Researcher: The target is the ribosomal processing cysteine protease Prp from Alicyclobacillus, or possibly one domain of it. The binder is a 90-residue minibinder.

Target sequence: MIRFTVCQSGDNILEFTVTGHSGYGEAGTDIVCAGVSALVYNAVNSCEALLGIELDASDTKDRLYCQVPRAYRSDANVQLLLHSLQFGIEQMAESYPKHVKVKYRQEME

Starting binder: SFFSPKEEAFLELLTKFQEKQLELIESAGDKEKIEKIKKEMQEILKEMAKLLEEIYEENGGDGKKLFKLLKMMFKLAMGEVIKKLKKKNS

Here is the predicted structure of the unmutated complex.
Amino acid sequence: MIRFTVCQSGDNILEFTVTGHSGYGEAGTDIVCAGVSALVYNAVNSCEALLGIELDASDTKDRLYCQVPRAYRSDANVQLLLHSLQFGIEQMAESYPKHVKVKYRQEME
Amino acid sequence: SFFSPKEEAFLELLTKFQEKQLELIESAGDKEKIEKIKKEMQEILKEMAKLLEEIYEENGGDGKKLFKLLKMMFKLAMGEVIKKLKKKNS
């Protein structure tokens, strides 16, 4: 099971995590692990290549993590790219409902 | 060619997807245009998902190989979009 968790403040995505992306071995799981990971890499790389904005990201076997630096958290273009990522992962969840779950959390601050 | 026919088709769709991301940025503030672009991106992603299953099987059902291939394809597609952007501005 791939879990994509998004932490938001209003409509602004502040950070997200992916867990279960190292669970290879089954066809549906393998495709989703690879697809979700690649979409995350694309979003991070797109922010740098198109906007010149480097997101704080890390990739470990247990966790893909990304946060938006405070200076850019309400940047309209960063948010357009991150919502594009969220939309792409939601499409993966529709195609593979047994393998992908999306969860949203609101920032308490 | 370096890529199989399905991999070539996937790379072509991925390039269109990244072009749509650029259009999205260029359309900031135009809600109607943004919504149209998002719908186009949704259709591209659906086609890419179908090809991804076929590519997975072509590569022997290896998810780690698939991820490495996808990372390379995303970089190639972004490079093409940037190259077209620079040519347009010169």

Where does the binder sit?

Modeller: Its three helices lie against a mostly helical surface. The target offers small residues at Ala34 and Ala38, hydrophobic ones such as Ile31, Leu50, Leu80 and Phe87, and hydrogen-bond partners in Asp30, Asn42 and Gln91. All the structures and binding effects here come from computation, not measurement.

Researcher: Take I34V+Q42V, in the binder's second helix. Ile34 rests on the target's Leu80, while Gln42 lies against its Phe87 and Gln91, hydrogen-bonding to the latter.

Modeller: The pair is expected to make little difference, so the starting design remains the running best. Val34 only grazes the target's Leu80, and Val42 keeps both neighbours without the hydrogen bond, which suggests that bond is dispensable.

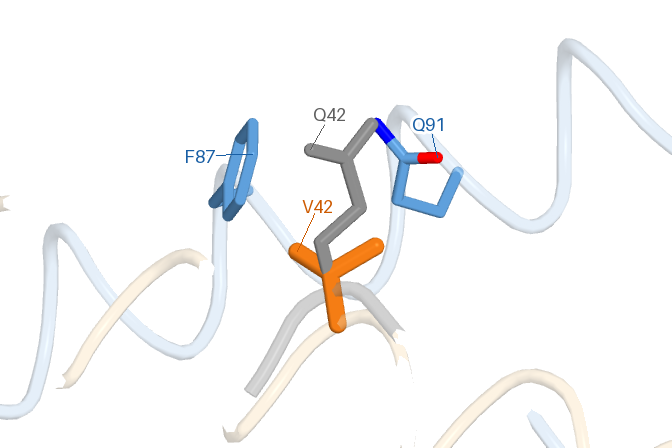
Q42V beside the target's Phe87 and Gln91, with the old side chain gray, the new one orange and target residues blue. Each close-up shows one of several predicted models, with close polar atoms joined by dashes; only those that persist from model to model count as bonds in the text.

Researcher: What about L70K? Leu70, in the third helix, covers the target's Ala34 and Ala38.

Modeller: That is expected to hurt badly, and the candidate has no reliable binding pose. Alanines cannot compensate a buried charge, so this spot probably needs a nonpolar side chain.

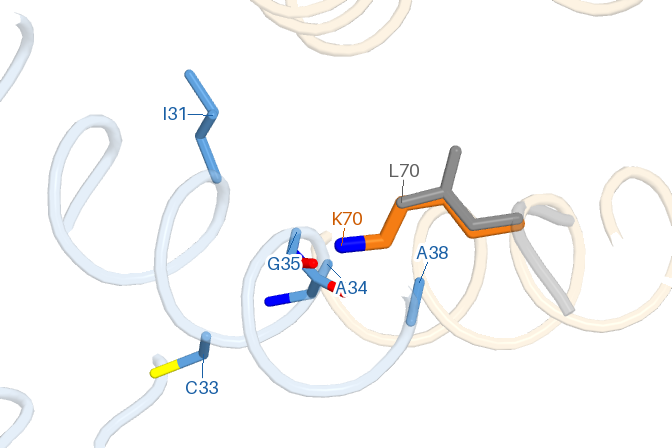
L70K, laid onto the earlier design's pose, near the target's Ile31, Ala34 and Ala38.

Researcher: And I34Y+Y56M+F74E? Ile34 touches the target's Leu80, and Phe74 its Ala38 and Asn42. Tyr56 lies on its Ala27, Asp30 and Ile31, hydrogen-bonding to Asp30.

Modeller: Together they are expected to hurt severely, leaving the binder's placement uncertain. Burying a glutamate or losing the tyrosine's hydrogen bond could each be costly, but the three changes cannot be separated.

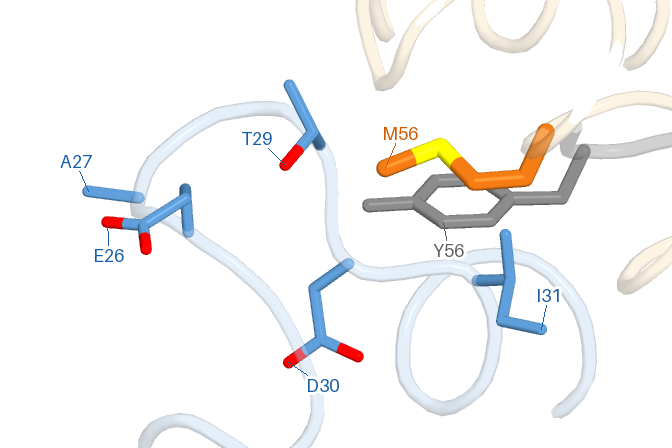
Y56M near the target's Ala27, Asp30 and Ile31.

Researcher: Consider K64E+F67A, in the third helix. Lys64 meets the target's Tyr24, and Phe67 its Ala34, Ser37 and Tyr41.

Modeller: Expected binding is about the same, and neither is kept. Glu64 still meets the target's Tyr24, while Ala67 hardly reaches the surface. This design apparently tolerates losing the ring, at least alongside the charge reversal.

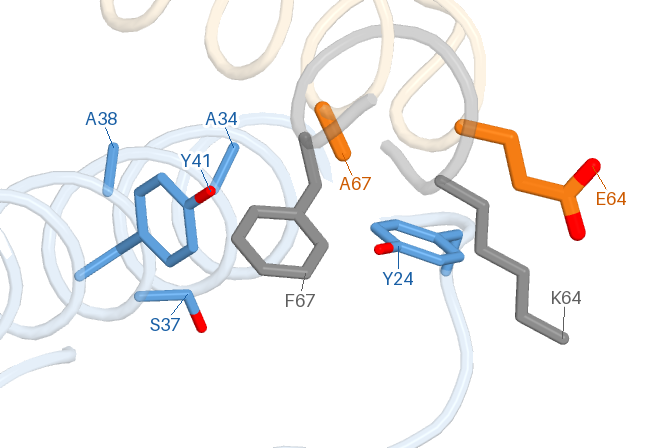
F67A and K64E with the target's Tyr24, Ala34, Ser37 and Tyr41.

Researcher: How does F17H+L24E+K46F fare? Leu24, in the first helix, sits on the target's Leu80. Phe17 just brushes its Asn42 and Ser84, and Lys46 its Gln91.

Modeller: It is expected to hurt greatly, and no dependable pose emerges. A charge replacing the leucine-to-leucine contact is a plausible cause, though either other change may contribute.

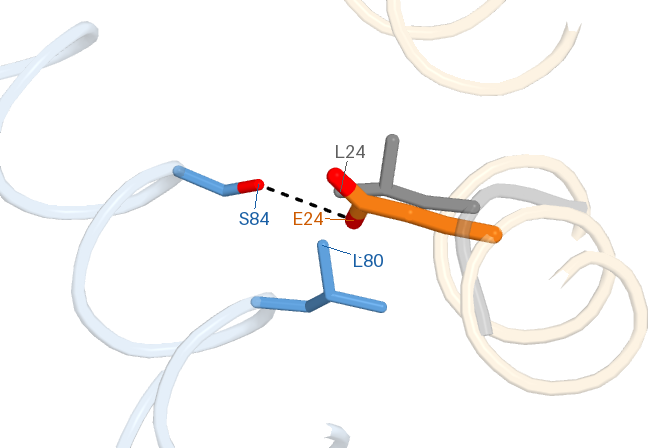
L24E beside the target's Leu80 and Ser84.

Researcher: Now K38L+L52Q, in the second helix. Lys38 grazes the target's Phe87, and Leu52 leans on its Ile31.

Modeller: This candidate is expected to hurt. Leu38 settles against the target's Ser84 and Phe87, and Gln52 stays on its Ile31, adding a hydrogen bond to that backbone. A polar amide may suit the hydrophobic spot poorly despite the bond, but it is not tested alone.

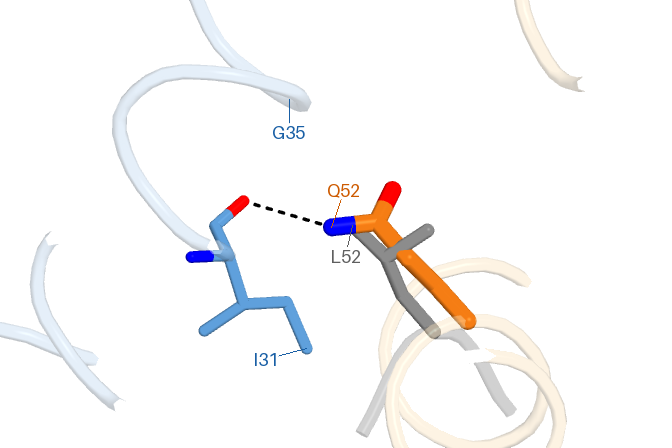
L52Q with the target's Ile31 and Gly35.

Researcher: What does Q42K do alone? Gln42 has the target's Phe87 and Gln91 as neighbours, with a hydrogen bond to Gln91.

Modeller: It is expected neither to help nor to hurt. Lysine keeps both contacts, probably through its carbon chain, and loses the bond, as valine does.

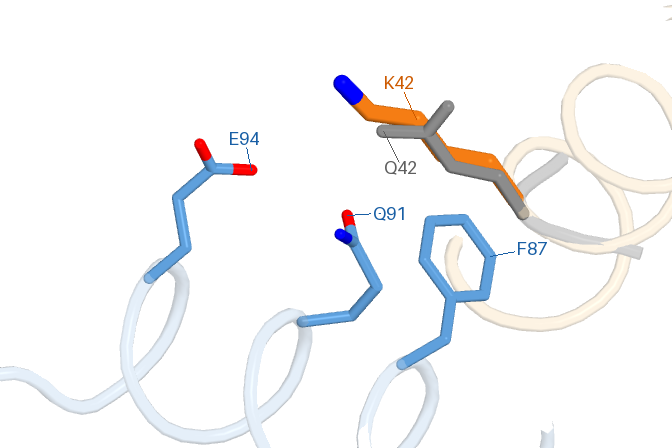
Q42K near the target's Phe87, Gln91 and Glu94.

Researcher: And Y56F? Tyr56 ends the second helix, touching the target's Ala27, Asp30 and Ile31 and hydrogen-bonding to Asp30.

Modeller: Removing the hydroxyl is expected to hurt. The ring stays on the target's Asp30 and Ile31, but the hydrogen bond and the Ala27 contact disappear. The hydroxyl likely anchors this end of the binder.

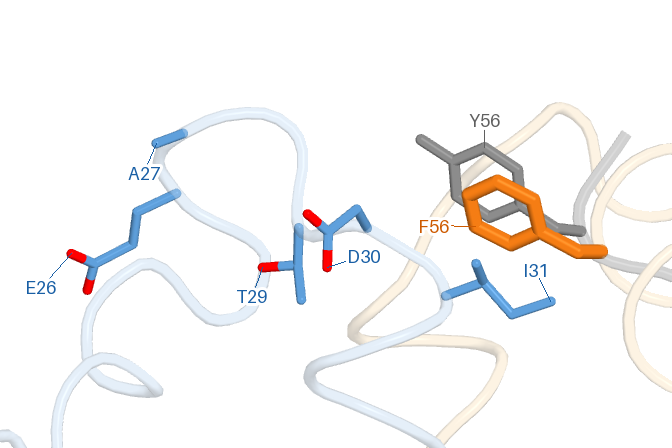
Y56F with the target's Ala27, Asp30 and Ile31.

Researcher: Take F74M. Phe74, in the third helix, presses on the target's Ala38 and Asn42.

Modeller: This change is expected to help, and the candidate becomes the running best. Methionine keeps the same partners, and the binder's Gln21 gains a hydrogen bond to the target's Ser46. That bond also appears in candidates that bring no gain, so a likelier reason is that a nonaromatic hydrophobic chain fits more easily than the ring.

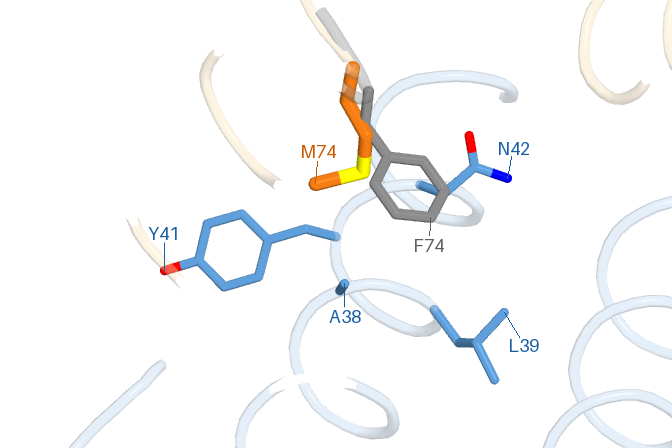
F74M among the target's Ala38, Leu39, Tyr41 and Asn42.

Researcher: On that design, what about A28L+I82V? Ala28, in the loop after the first helix, barely reaches the target's Asn77. Ile82, in the third helix, touches its Ala49.

Modeller: The pair is expected to help, and both carry forward. Leu28 reaches the target's Ala76, Val82 draws back from its Ala49, and the binder's Met74 picks up the target's Tyr41. Extra hydrophobic cover at the loop may explain the gain, though neither change is isolated.

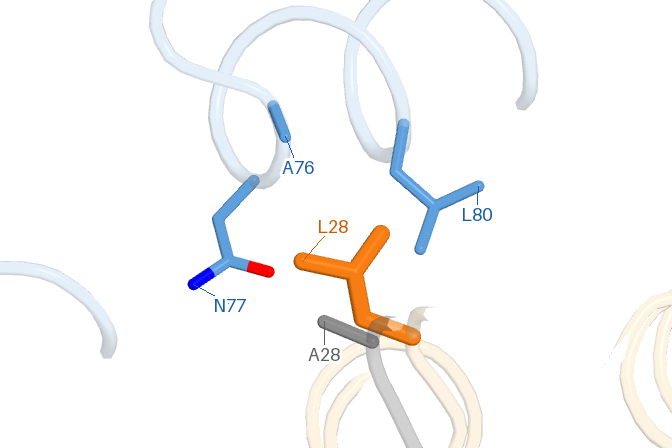
A28L beside the target's Ala76, Asn77 and Leu80.

Researcher: Then K38L+A49M+M74I. Lys38 skims the target's Phe87, the binder's Ala49 has no steady partner, and Met74 touches the target's Ala38, Tyr41 and Asn42.

Modeller: These are expected to help, giving a new running best. Leu38 lies on the target's Ser84 and Phe87, Met49 spans its Ile31, Met92 and Tyr96, and Ile74 adds its Asn45. The binder's Phe17 and Leu45 also reach the target's Leu39, although the hydrogen bond from Glu53 to the target's Tyr96 goes. Fuller hydrophobic packing probably accounts for the gain, which belongs to the three as a set.

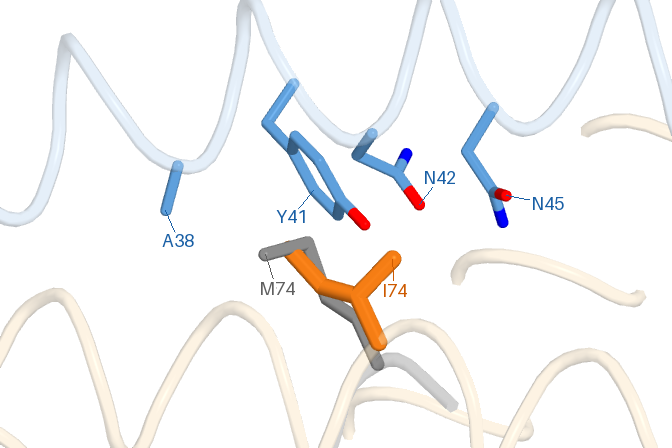
M74I with the target's Ala38, Tyr41, Asn42 and Asn45.

Researcher: How about L14G+Q42K? Leu14, in the first helix, only brushes the target's Asn42. Gln42 touches its Phe87 and Gln91, with a backbone hydrogen bond to the latter.

Modeller: That is expected to hurt a great deal. Gly14 has no steady target contact, while Lys42 keeps both neighbours and hydrogen-bonds to the target's Gln91. Since Q42K alone is neutral on the starting design, suspicion falls on glycine, which may loosen the helix or the binder's core.

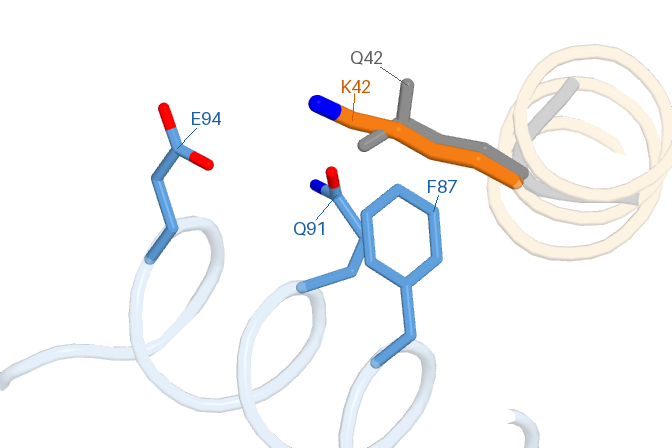
Q42K alongside the target's Phe87, Gln91 and Glu94.

Researcher: Consider L45F+M78L. Leu45, in the second helix, meets the target's Leu39, Gly88, Gln91 and Met92. Met78, in the third, meets its Ser46, Ala49 and Leu50.

Modeller: No real shift is expected, and the running best stands. Phe45 trades the target's Gly88 and Gln91 for Gly35, and Leu78 adds its Asn45. The packing seems rearranged without being better.

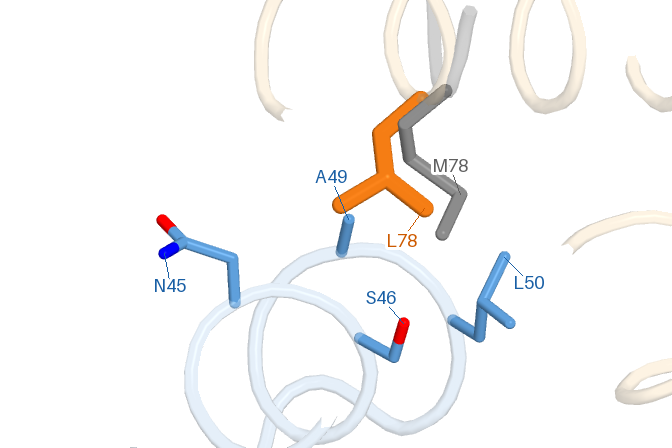
M78L with the target's Asn45, Ser46, Ala49 and Leu50.

Researcher: And I25L+Q42K+M78L? Ile25, in the first helix, sits among the target's Leu50, Leu51 and Leu81. Gln42 and Met78 have the partners just described.

Modeller: The expected effect is roughly nil. Leu25 adds the target's Asn77 and Leu78 its Asn45, while Lys42 holds its Gln91 but leaves Phe87. Similar hydrophobic side chains appear interchangeable around the target's Leu50.

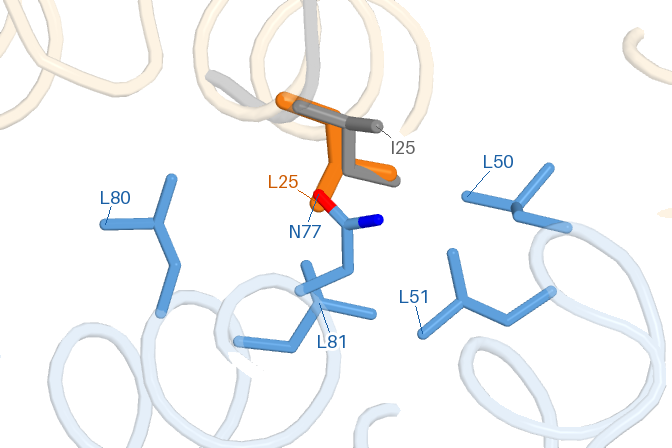
I25L among the target's Leu50, Leu51, Asn77 and Leu81.

Researcher: What of Q18N+I25L+M78L? Gln18, in the first helix, hydrogen-bonds to the target's Asn42, while Ile25 and Met78 flank its Leu50.

Modeller: This candidate is also expected to leave binding about level. Asn18 keeps the hydrogen bond, though the binder's Gln21 loses its own to the same residue. Leu25 again reaches the target's Asn77, and Leu78 swaps its Leu50 for Asn45. The shorter amide seems adequate.

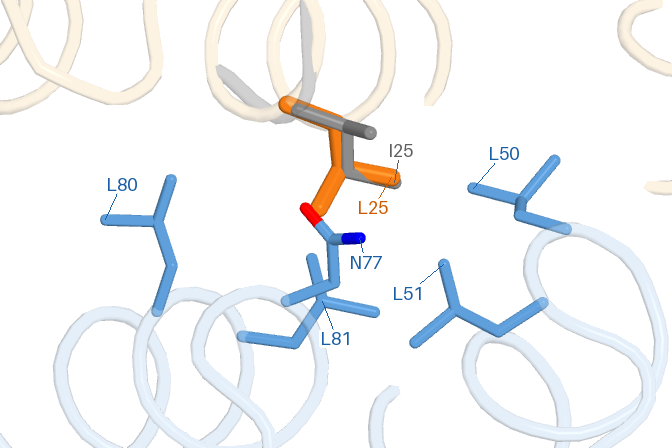
I25L with the target's Leu50, Leu51, Leu80 and Leu81.

Researcher: Take F67A+I74M. Phe67 now lies on the target's Ser37 and Ala38, and Ile74 on its Ala38, Tyr41, Asn42 and Asn45.

Modeller: The combination is expected to hurt. Ala67 makes no lasting contact, Met74 loses both target asparagines, and the backbone hydrogen bond from the binder's Gly63 to the target's Asp30 goes. Both residues are tolerated in earlier designs, so the cost may come from thinning the third helix's packing in two places in this setting.

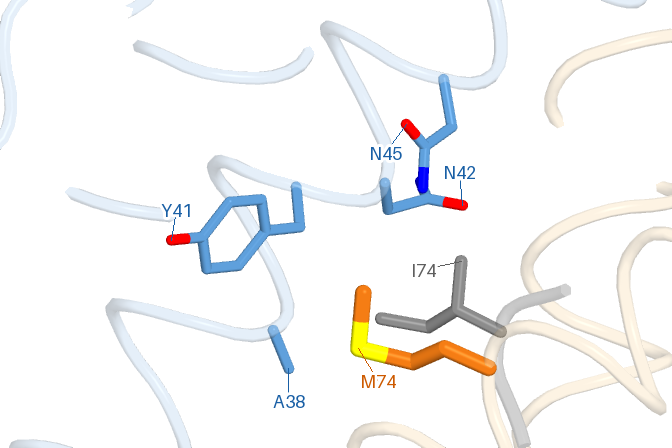
I74M near the target's Ala38, Tyr41, Asn42 and Asn45.

Researcher: What about Q42K alone on the running best, where Gln42 contacts the target's Phe87 and Gln91?

Modeller: It is expected to change little. Lys42 keeps both contacts and hydrogen-bonds to the target's Gln91. That strengthens the case that glycine causes the large predicted loss in L14G+Q42K.

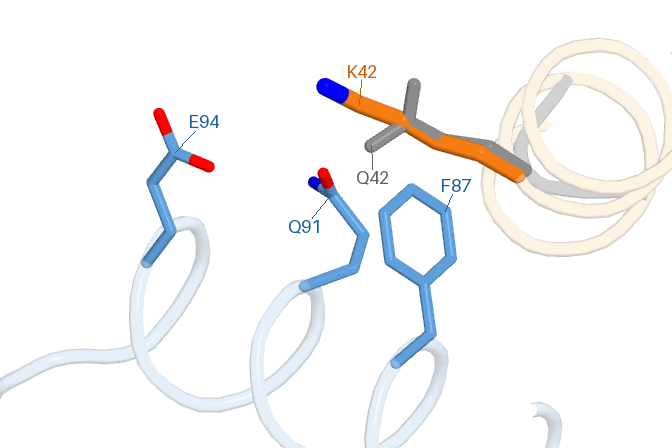
Q42K with the target's Phe87, Gln91 and Glu94.

Researcher: Now Q21T+L45F. Gln21, in the first helix, hydrogen-bonds to the target's Asn42 and Ser46 and touches its Leu81. Leu45 lies between its Leu39, Gly88, Gln91 and Met92.

Modeller: Neither gain nor loss is expected. Thr21 retains only the bond to the target's Asn42, which the binder's Gln18 loses, and Phe45 meets the target's Gly35, Leu39 and Met92. New packing by the binder's Phe17, Leu22 and Leu52 may offset the lost bonds.

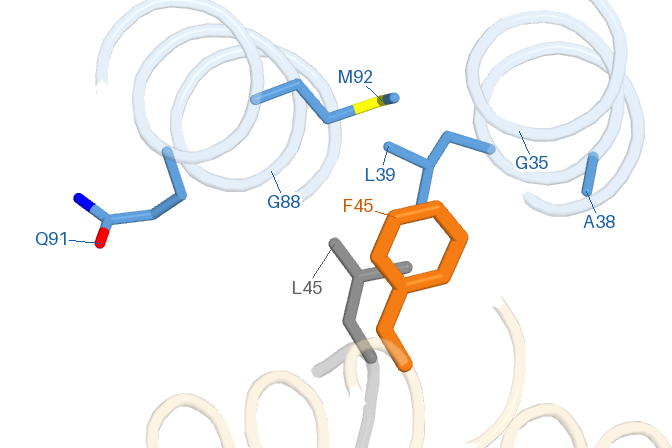
L45F among the target's Gly35, Leu39, Gly88 and Met92.

Researcher: And L45F by itself, with Leu45 starting from those same partners?

Modeller: Expected binding stays much the same. The ring again sits on the target's Gly35, Leu39 and Met92, while the binder's Gln42 loses the target's Phe87 and the backbone bond to Gln91. There seems to be room for a larger side chain but no net reward.

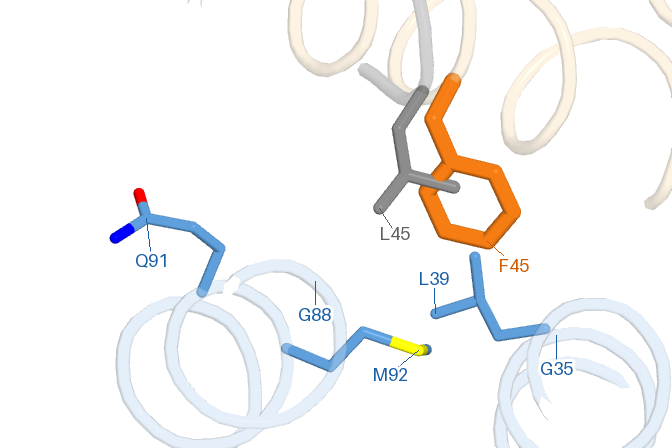
L45F with the target's Gly35, Leu39, Gln91 and Met92.

Researcher: Which design comes out best overall?

Modeller: The one carrying A28L+K38L+A49M+F74I+I82V. It is predicted to bind far better than the start, and its interface is modelled with confidence.

Final binder: SFFSPKEEAFLELLTKFQEKQLELIESLGDKEKIEKILKEMQEILKEMMKLLEEIYEENGGDGKKLFKLLKMMIKLAMGEVVKKLKKKNS

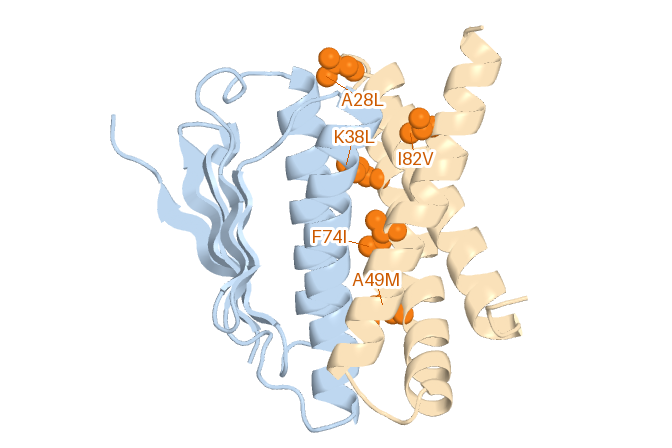
The final complex, with the target pale blue, the binder pale orange and side chains that differ from the start as orange spheres.

Researcher: So what does this target want from a binder?

Modeller: The predictions favor broad hydrophobic cover with a few polar anchors. On the binder's third helix, they favor Leu70 over the target's Ala34 and Ala38, and isoleucine or methionine at position 74 over phenylalanine. On the second, Tyr56 should keep its hydroxyl for the target's Asp30, with Leu52 against its Ile31. Leu28, Leu38 and Met49 extend the binder's cover to the target's Ala76, Phe87 and Met92, though each is supported only in combination.

The binder's Leu24, Ile25 and Met78 cover the target's leucines, and hydrogen-bonding side chains at binder positions 18 and 21 face its Asn42. Similar residues are tolerated at binder positions 25, 45 and 78, and position 42 is permissive.

The predictions argue most directly against lysine at binder position 70 and against removing the Tyr56 hydroxyl. They also point away from glycine at 14 and, less certainly, from glutamate at 24 or 74, glutamine at 52, and F67A paired with I74M.